Engineer: The target is the PDZ domain of the Drosophila melanogaster PDZ and LIM domain protein Zasp.

Target sequence: QIKLSRFDAQPWGFRLQGGTDFAQPLLVQKVNAGSLSEQAGLQPGDAVVKINDVDVFNLRHKDAQDIVVRSGNNFVITVQRGG

Starting minibinder: SEREFREMLEELERIVRRMRRRARELMGLRAYDESDAWDQQADQYAEAARMLRRLLRRGEVDERAERYLRKLLANAKEDLEDIRELVARVRRAQ

Co-folded model of the target and the binder:
């Protein structure tokens, strides 16, 4: 579990790829160096399992992004790494 | 057919450009998170379109690729309506 918090809507510094709308698993595509996401421990290739206790296995890419956007300055992302 | 595939792919590419235009409208309205999220959605469609265009250039279009493109196009049309409605809502809130 990785908790992200920020002030004043500064960029989180990560990108997601995939989702059911693209017939691909939801993964962390990129983590910007020096970002809040990197500092919180997010890594490229992390498989996203939950966002704020919402299971993402049947979500579109956009649905997952909407959860993050609606969360404002705090959210929790649960990832699975390496197996 | 390859002609139908090409026409659908061209339509998808046009929708991507429209989505990016709407995301820029959100940026201008200071809806930064929404703009970024929608620009990322457009990027995903653009990446998929590039892969599908590669298949078309190689003559490797099959039924699976055609089904995938139809699904992408249907989703993209829905997304374009969604971002249009979002822009309208944000504009009204100004």
């Amino acid at each position: 579990q990785i908790k992200l918090s920020r002030f004043d809507a500064q960029p989180w510094g990560f990108r997601l790829q995939g989702g059911t709308d693209f017939a691909q698993p939801l993964l962390v595509q990129k983590v910007n160096a020096g970002s809040l996401s990197e500092q919180a421990g997010l890594q490229p290739g992390d498989a996203v399992v939950k966002i704020n206790d919402v299971d993402v296995f049947n979500l579109r890419h956009k649905d997952a992004q909407d959860i993050v956007v609606r969360s404002g300055n705090n959210f929790v992302i649960t990832v699975q790494r390496g197996g | 057919s390859e002609r139908e595939f090409r026409e659908m792919l061209e339509e998808l590419e046009r929708i991507v450009r429209r989505m990016r235009r709407r995301a820029r409208e959100l940026m201008g309205l200071r809806a930064y998170d929404e703009s970024d999220a929608w620009d990322q959605q457009a990027d995903q469609y653009a990446e998929a379109a590039r892969m599908l265009r590669r298949l078309l250039r190689r003559g490797e279009v099959d039924e699976r690729a055609e089904r995938y493109l139809r699904k992408l196009l249907a989703n993209a049309k829905e997304d374009l309506e969604d971002i249009r409605e979002l822009v309208a809502r944000v504009r009204r809130a100004q």

All structures and outcomes here are computed predictions, not laboratory measurements.

What does Gln40Glu + Gln41Tyr do in the binder's second helix?

Analyst: Gln40 lies against target Arg15 and hydrogen-bonds to Gln65. Gln41 touches target Phe22, His61 and Lys62, and hydrogen-bonds to Asp21 and the Lys62 backbone. The modelled interface deteriorates sharply, leaving no reliable pose. The added charge or the bulky ring may fit poorly, but their effects cannot be separated.

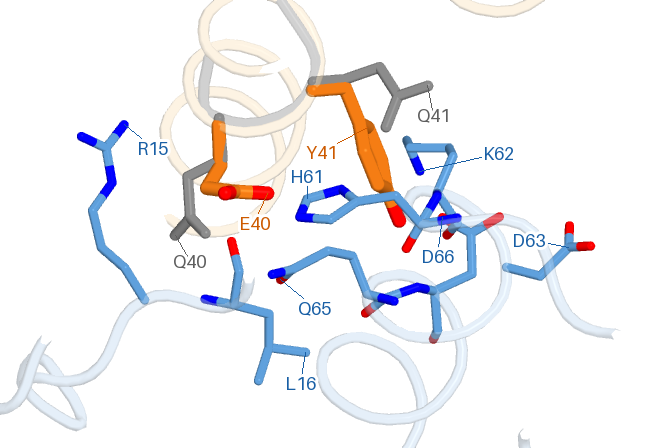
Gln40Glu + Gln41Tyr is overlaid on the earlier pose, with old side chains gray, new ones orange and target residues, including Arg15, Lys62 and Gln65, blue. Dashes in these pictures mark polar contacts in a single prediction; a bond that most other predictions lack is treated as absent in the text.

Engineer: And Asp33Glu + Gln40Glu?

Analyst: Asp33 forms a salt bridge with target Arg6 and touches Val69, while Gln40 meets target Arg15 and Gln65. This variant underperforms in silico and cannot be placed with confidence. Glutamate lacks glutamine's hydrogen-bond donor, which could matter in both variants, though neither isolates it.

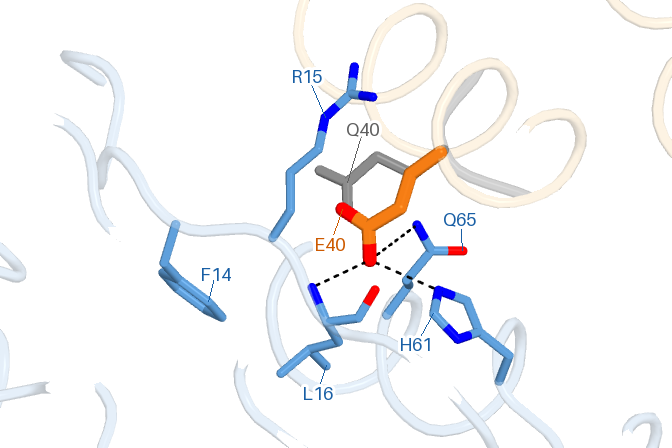
Gln40Glu is shown with target Arg15, Leu16 and Gln65.

Engineer: What about Asp43Tyr + Tyr45Val?

Analyst: Asp43 pairs with target Arg15, and Tyr45 rests on target Phe22. The calculation disfavors the pair. The pose is uncertain, so lost charge pairing and reduced packing are only possible explanations.

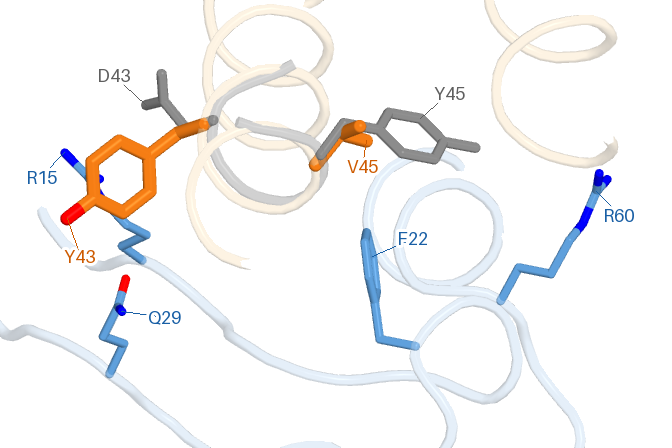
Asp43Tyr + Tyr45Val appears beside target Arg15, Phe22, Gln29 and Arg60.

Engineer: How does Gln44Asn fare?

Analyst: Gln44 touches target Gln17, Phe22 and His61 and hydrogen-bonds to the Gly18 backbone. The prediction is essentially unchanged, so the starting sequence remains the working design. Asn44 bonds to target His61 and the backbone of Leu16 and Gly18. Salt bridges appear elsewhere, but binder Trp38 and Gln41 lose contact with target Lys62, perhaps offsetting the gains.

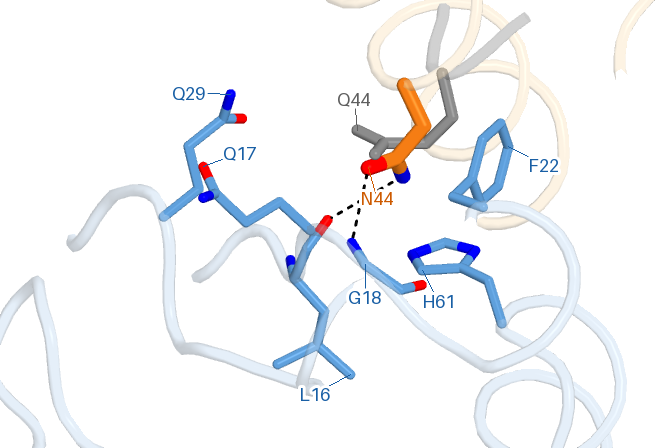
Gln44Asn is drawn among target Leu16, Gly18, Phe22 and His61.

Engineer: What happens with Ala37Leu + Tyr45Arg?

Analyst: Ala37 grazes target Gln65 and Val69, and Tyr45 contacts target Phe22. The variant is strongly disfavored, with no dependable pose. Leucine may crowd the target's helix, or arginine may be a poor partner for the surface around Phe22.

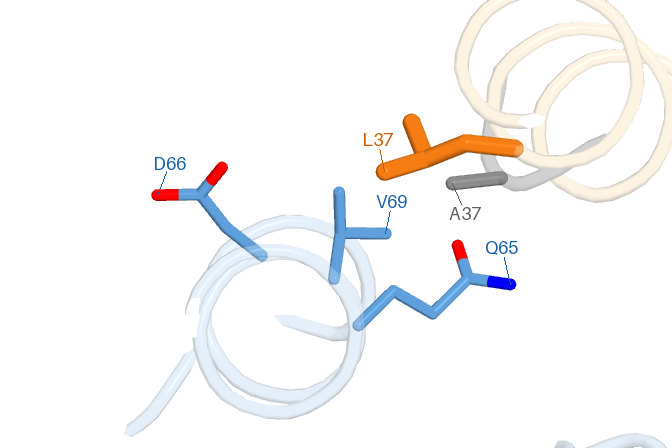
Ala37Leu is shown near target Gln65, Asp66 and Val69.

Engineer: And Gln41Leu + Tyr68Phe?

Analyst: Gln41 sits among target Phe22, His61 and Lys62, bonding to Asp21 and the Lys62 backbone. Tyr68, in the binder's third helix, touches target Phe22 and Ala23 and bonds to the Phe22 backbone. The modelled interface improves, and this becomes the working design.

Those hydrogen bonds disappear, but Leu41 keeps the same packing partners and Phe68 still meets target Phe22. Binder Asp39 and Asp82 gain salt bridges to target Arg15 and Lys62, respectively. Nonpolar groups may suit this patch because they are easier to strip of water, though neither substitution can take the credit alone.

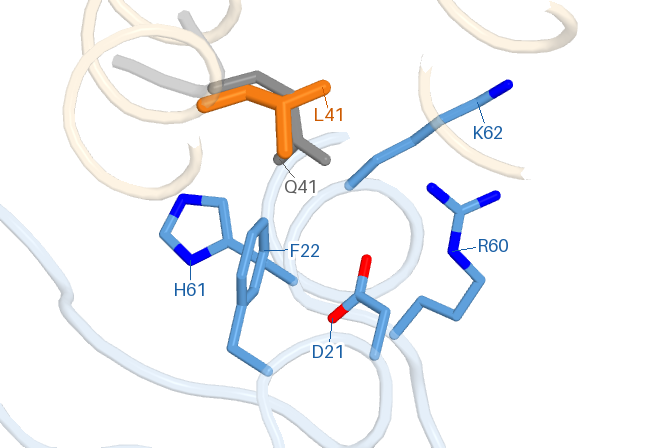
Gln41Leu appears with target Asp21, Phe22, His61 and Lys62.

Engineer: What does Gln44Asn do on this background?

Analyst: Gln44 still contacts target Gln17, Phe22, His61 and the Gly18 backbone. Here the substitution outperforms in silico and is kept. Asn44 hydrogen-bonds to the backbone of both Leu16 and Gly18 on the target, while staying against Gln17 and Phe22. The shorter amide seems well matched to this strand. Since it makes no difference in the starting design, its benefit apparently depends on the surrounding binder residues.

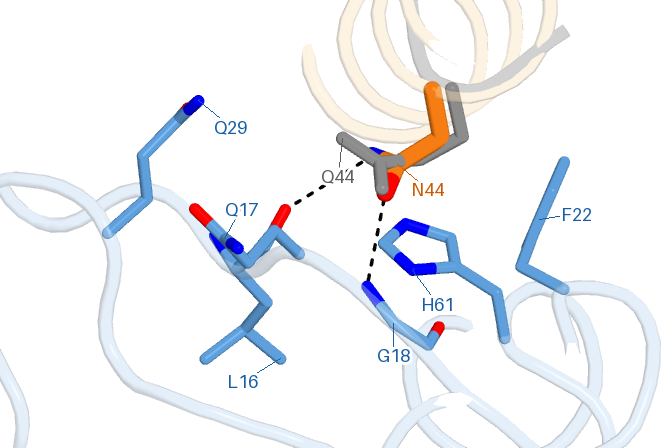
Gln44Asn is shown alongside target Leu16, Gln17, Gly18 and Phe22.

Engineer: How about Asn44Arg + Tyr45Leu?

Analyst: Asn44 holds those backbone bonds, while Tyr45 touches target Phe22 and now bonds to Arg60. The modelled interface deteriorates. Arg44 keeps the bond to target Leu16 and adds one to Gln29, but loses Gly18 and sits near the positive Arg15. Leu45 retains only target Phe22, and salt bridges to target Arg15 and Lys62 vanish elsewhere. Charge repulsion plausibly contributes.

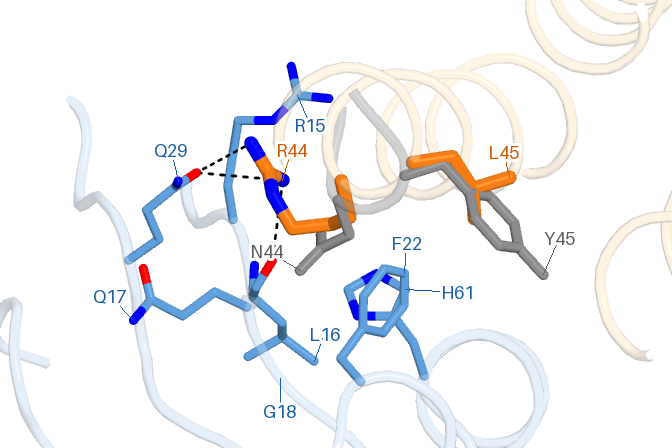
Asn44Arg + Tyr45Leu is drawn with target Arg15, Leu16, Phe22 and Gln29.

Engineer: What comes of Glu47Met + Asn75Ile?

Analyst: Glu47 has no consistent partner on the target, and Asn75, in the third helix, leans on target Arg60. The calculation favors this variant, so both substitutions carry forward. Met47 only brushes target Gln17 and Gln29, whereas Ile75 lies against target Asp21 and Arg60. That arginine now pairs with binder Glu78, releasing Tyr45 and Asp79. Charged side chains have hydrocarbon stems, and covering them with isoleucine may help, although its effect is not isolated.

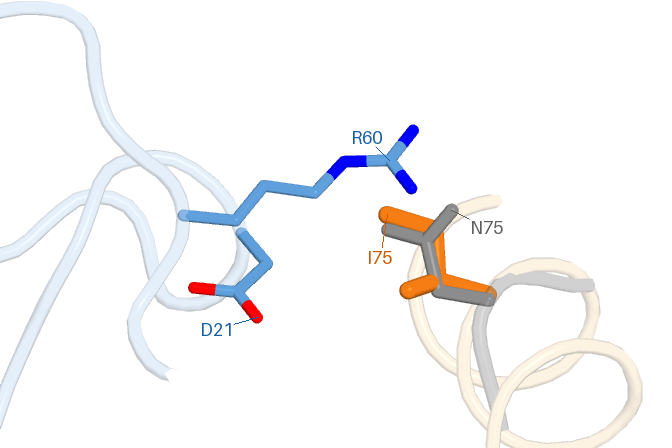
Asn75Ile appears next to target Asp21 and Arg60.

Engineer: And Met47Glu + Leu72Phe?

Analyst: Met47 skims target Gln17 and Gln29, and Leu72 sits against target Phe22. The variant underperforms by a wide margin in silico. Glu47 finds no lasting contact. Phe72 still reaches target Phe22, but binder Phe68 and Ile75 lose their packing on the target, suggesting that the larger ring displaces its neighbors.

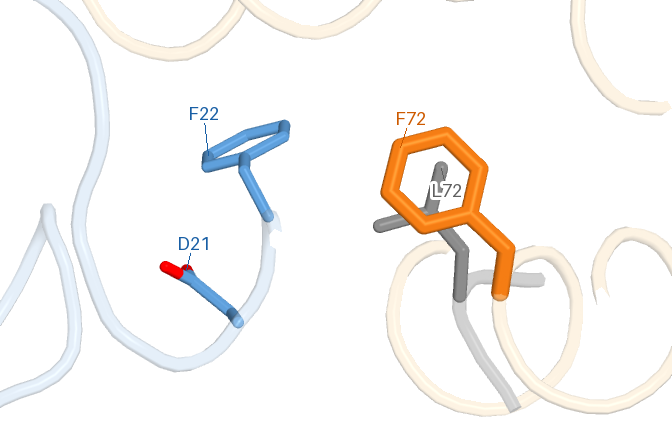
Leu72Phe is shown with target Asp21 and Phe22.

Engineer: What about Asn44Phe + Ile75Tyr?

Analyst: Asn44 bonds to the target backbone at Leu16 and Gly18, and Ile75 covers target Asp21 and Arg60. The calculation heavily disfavors the pair and yields no trustworthy pose. A phenylalanine side chain cannot make those hydrogen bonds, and either ring might be too large.

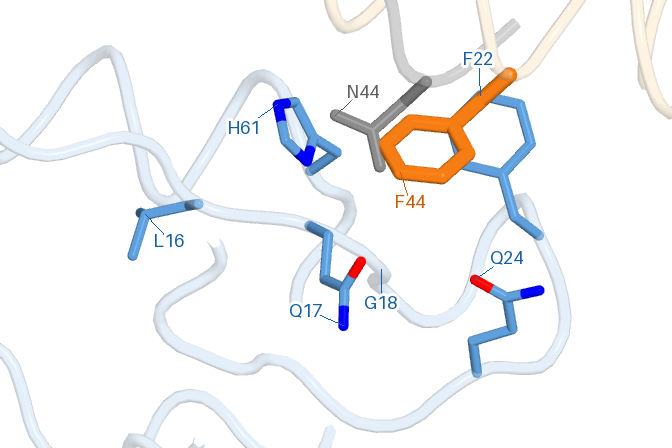
Asn44Phe is drawn near target Leu16, Gly18, Phe22 and His61.

Engineer: How does Gln40Met + Ile75Leu compare?

Analyst: In the working design, Gln40 lies along target Arg15 and hydrogen-bonds to Gln65 and the Leu16 backbone. Ile75 contacts target Asp21 and Arg60. The modelled interface deteriorates greatly. Met40 touches target Arg15 and Gln65 without either hydrogen bond. Leu75 keeps its partners, though target Arg60 switches from binder Glu78 back to Tyr45 and Asp79. The missing amide is a likely cause, but the leucine may contribute.

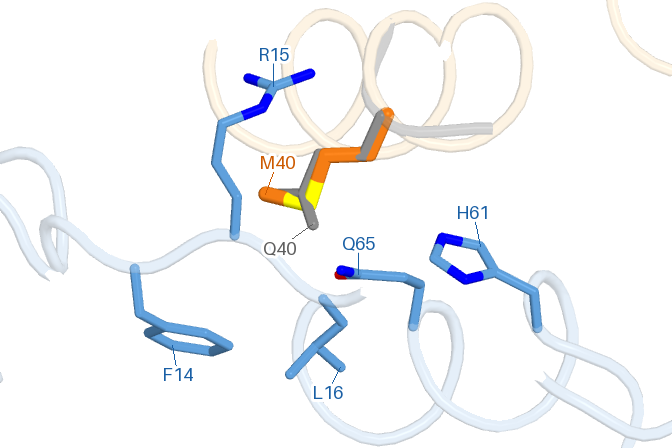
Gln40Met appears among target Arg15, Leu16 and Gln65.

Engineer: What does Met8Arg do?

Analyst: Met8, in the binder's first helix, makes no sustained contact with the target. The computed result is about level, and the substitution is not kept. Arg8 does not engage the target either, which probably explains the indifference.

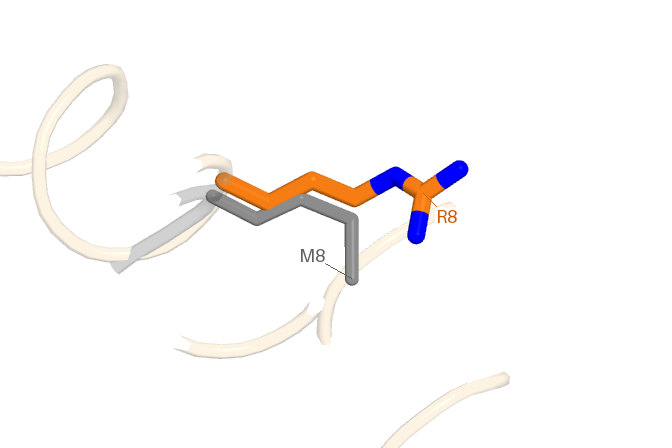
Met8Arg is shown with no target residue close enough to draw.

Engineer: And Ala37Arg + Leu72Phe?

Analyst: Ala37 now nestles against target Gln65, and Leu72 against target Phe22. In silico the variant underperforms severely, and its placement is unreliable. Both positions gain bulk, so crowding would fit this result and the earlier ones at these sites, though neither is changed alone.

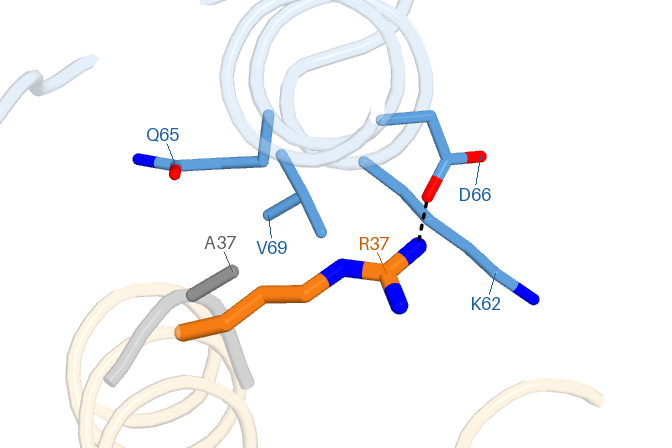
Ala37Arg is drawn beside target Lys62, Gln65, Asp66 and Val69.

Engineer: What happens with Gln40Val?

Analyst: Gln40 links the target's Leu16 backbone to its Gln65 while touching Arg15. The substitution is strongly disfavored by the calculation. Val40 keeps only the Arg15 contact, and binder Asp33 slips off target Val69. This variant isolates position 40, and suggests that glutamine's reach and hydrogen bonding matter there.

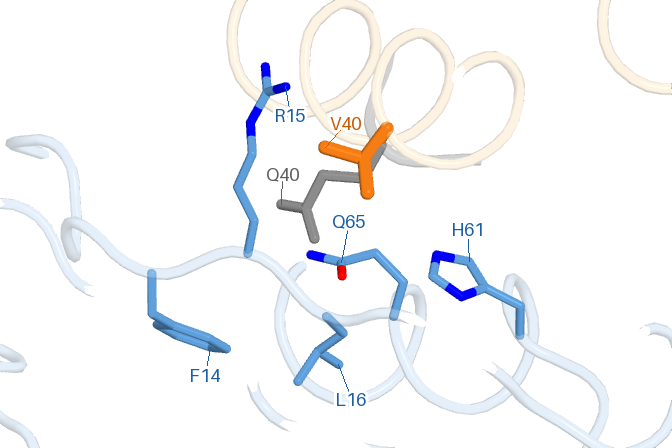
Gln40Val is shown with target Phe14, Arg15, Leu16 and Gln65.

Engineer: How about Asn44Gly + Glu78Asp?

Analyst: Asn44 bonds to target Leu16 and Gly18 and touches Gln17 and Phe22, while Glu78 pairs with target Arg60. The modelled interface deteriorates steeply. Gly44 scarcely reaches target Phe22, Asp78 loses the salt bridge, and binder Asp79 trades target Lys62 for Arg60. Glycine removes the amide and may loosen the helix, while the shorter acid could add to the loss.

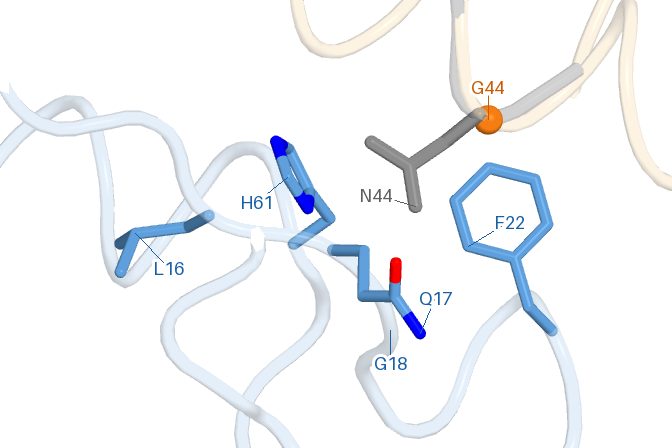
Asn44Gly appears with target Leu16, Gln17, Gly18 and Phe22.

Engineer: And Tyr45Ile + Asp82Glu?

Analyst: Tyr45 rests on target Phe22, and Asp82 forms a salt bridge with target Lys62. The variant outperforms the working design in silico and replaces it. Ile45 maintains the Phe22 contact. Glu82, however, gives up its bridge and approaches the target's negative Asp66, and binder Asp79 also loses target Lys62. These contacts do not explain the gain.

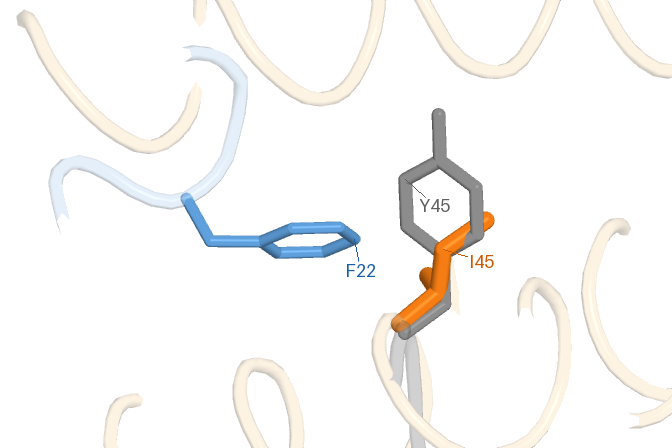
Tyr45Ile is shown beside target Phe22.

Engineer: Which design comes out best overall?

Analyst: That one, carrying Gln41Leu + Gln44Asn + Tyr45Ile + Glu47Met + Tyr68Phe + Asn75Ile + Asp82Glu. It far outperforms the start in silico, and its interface is predicted with confidence.

Final sequence: SEREFREMLEELERIVRRMRRRARELMGLRAYDESDAWDQLADNIAMAARMLRRLLRRGEVDERAERFLRKLLAIAKEDLEEIRELVARVRRAQ

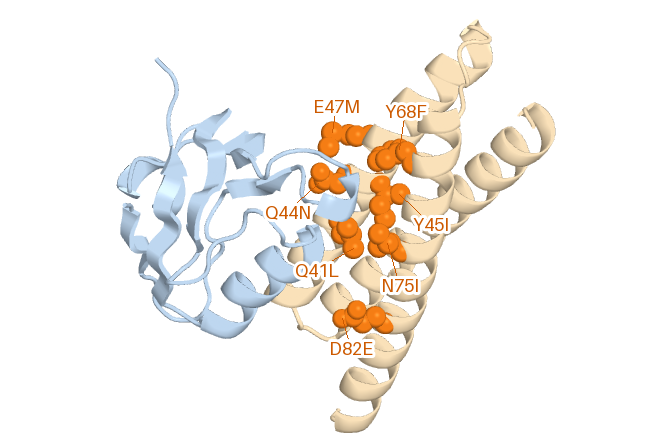
The whole final complex has the target in pale blue and the binder in pale orange, with side chains that differ from the start as orange spheres.

Engineer: What does this target want from a binder?

Analyst: The predictions favor amides on the binder's second helix that hydrogen-bond to the target's backbone. Gln40 reaches target Leu16 and also the Gln65 side chain, while Asn44 reaches target Leu16 and Gly18. Single substitutions support both choices, although asparagine's advantage appears only once Leu41 and Phe68 are present.

Around target Phe22, they favor a nonpolar cluster of binder Leu41, Ile45, Ala48, Phe68 and Leu72, with Ile75 alongside on target Asp21 and Arg60. The evidence here comes from paired substitutions and modelled contacts, so individual contributions are less certain.

Binder acids complement the target's arginines: Asp33 meets Arg6, Glu78 meets Arg60, and Asp36, Asp39 and Asp43 gather around Arg15. Salt bridges to target Lys62 appear dispensable.

The predictions argue against giving up the amide at binder position 40 or 44. More tentatively, they disfavor large side chains at 37, aromatic rings at 41, 43, 72 or 75, and arginine at 44 or 45. What they favor is compact nonpolar packing around well-placed hydrogen bonds, bordered by acids.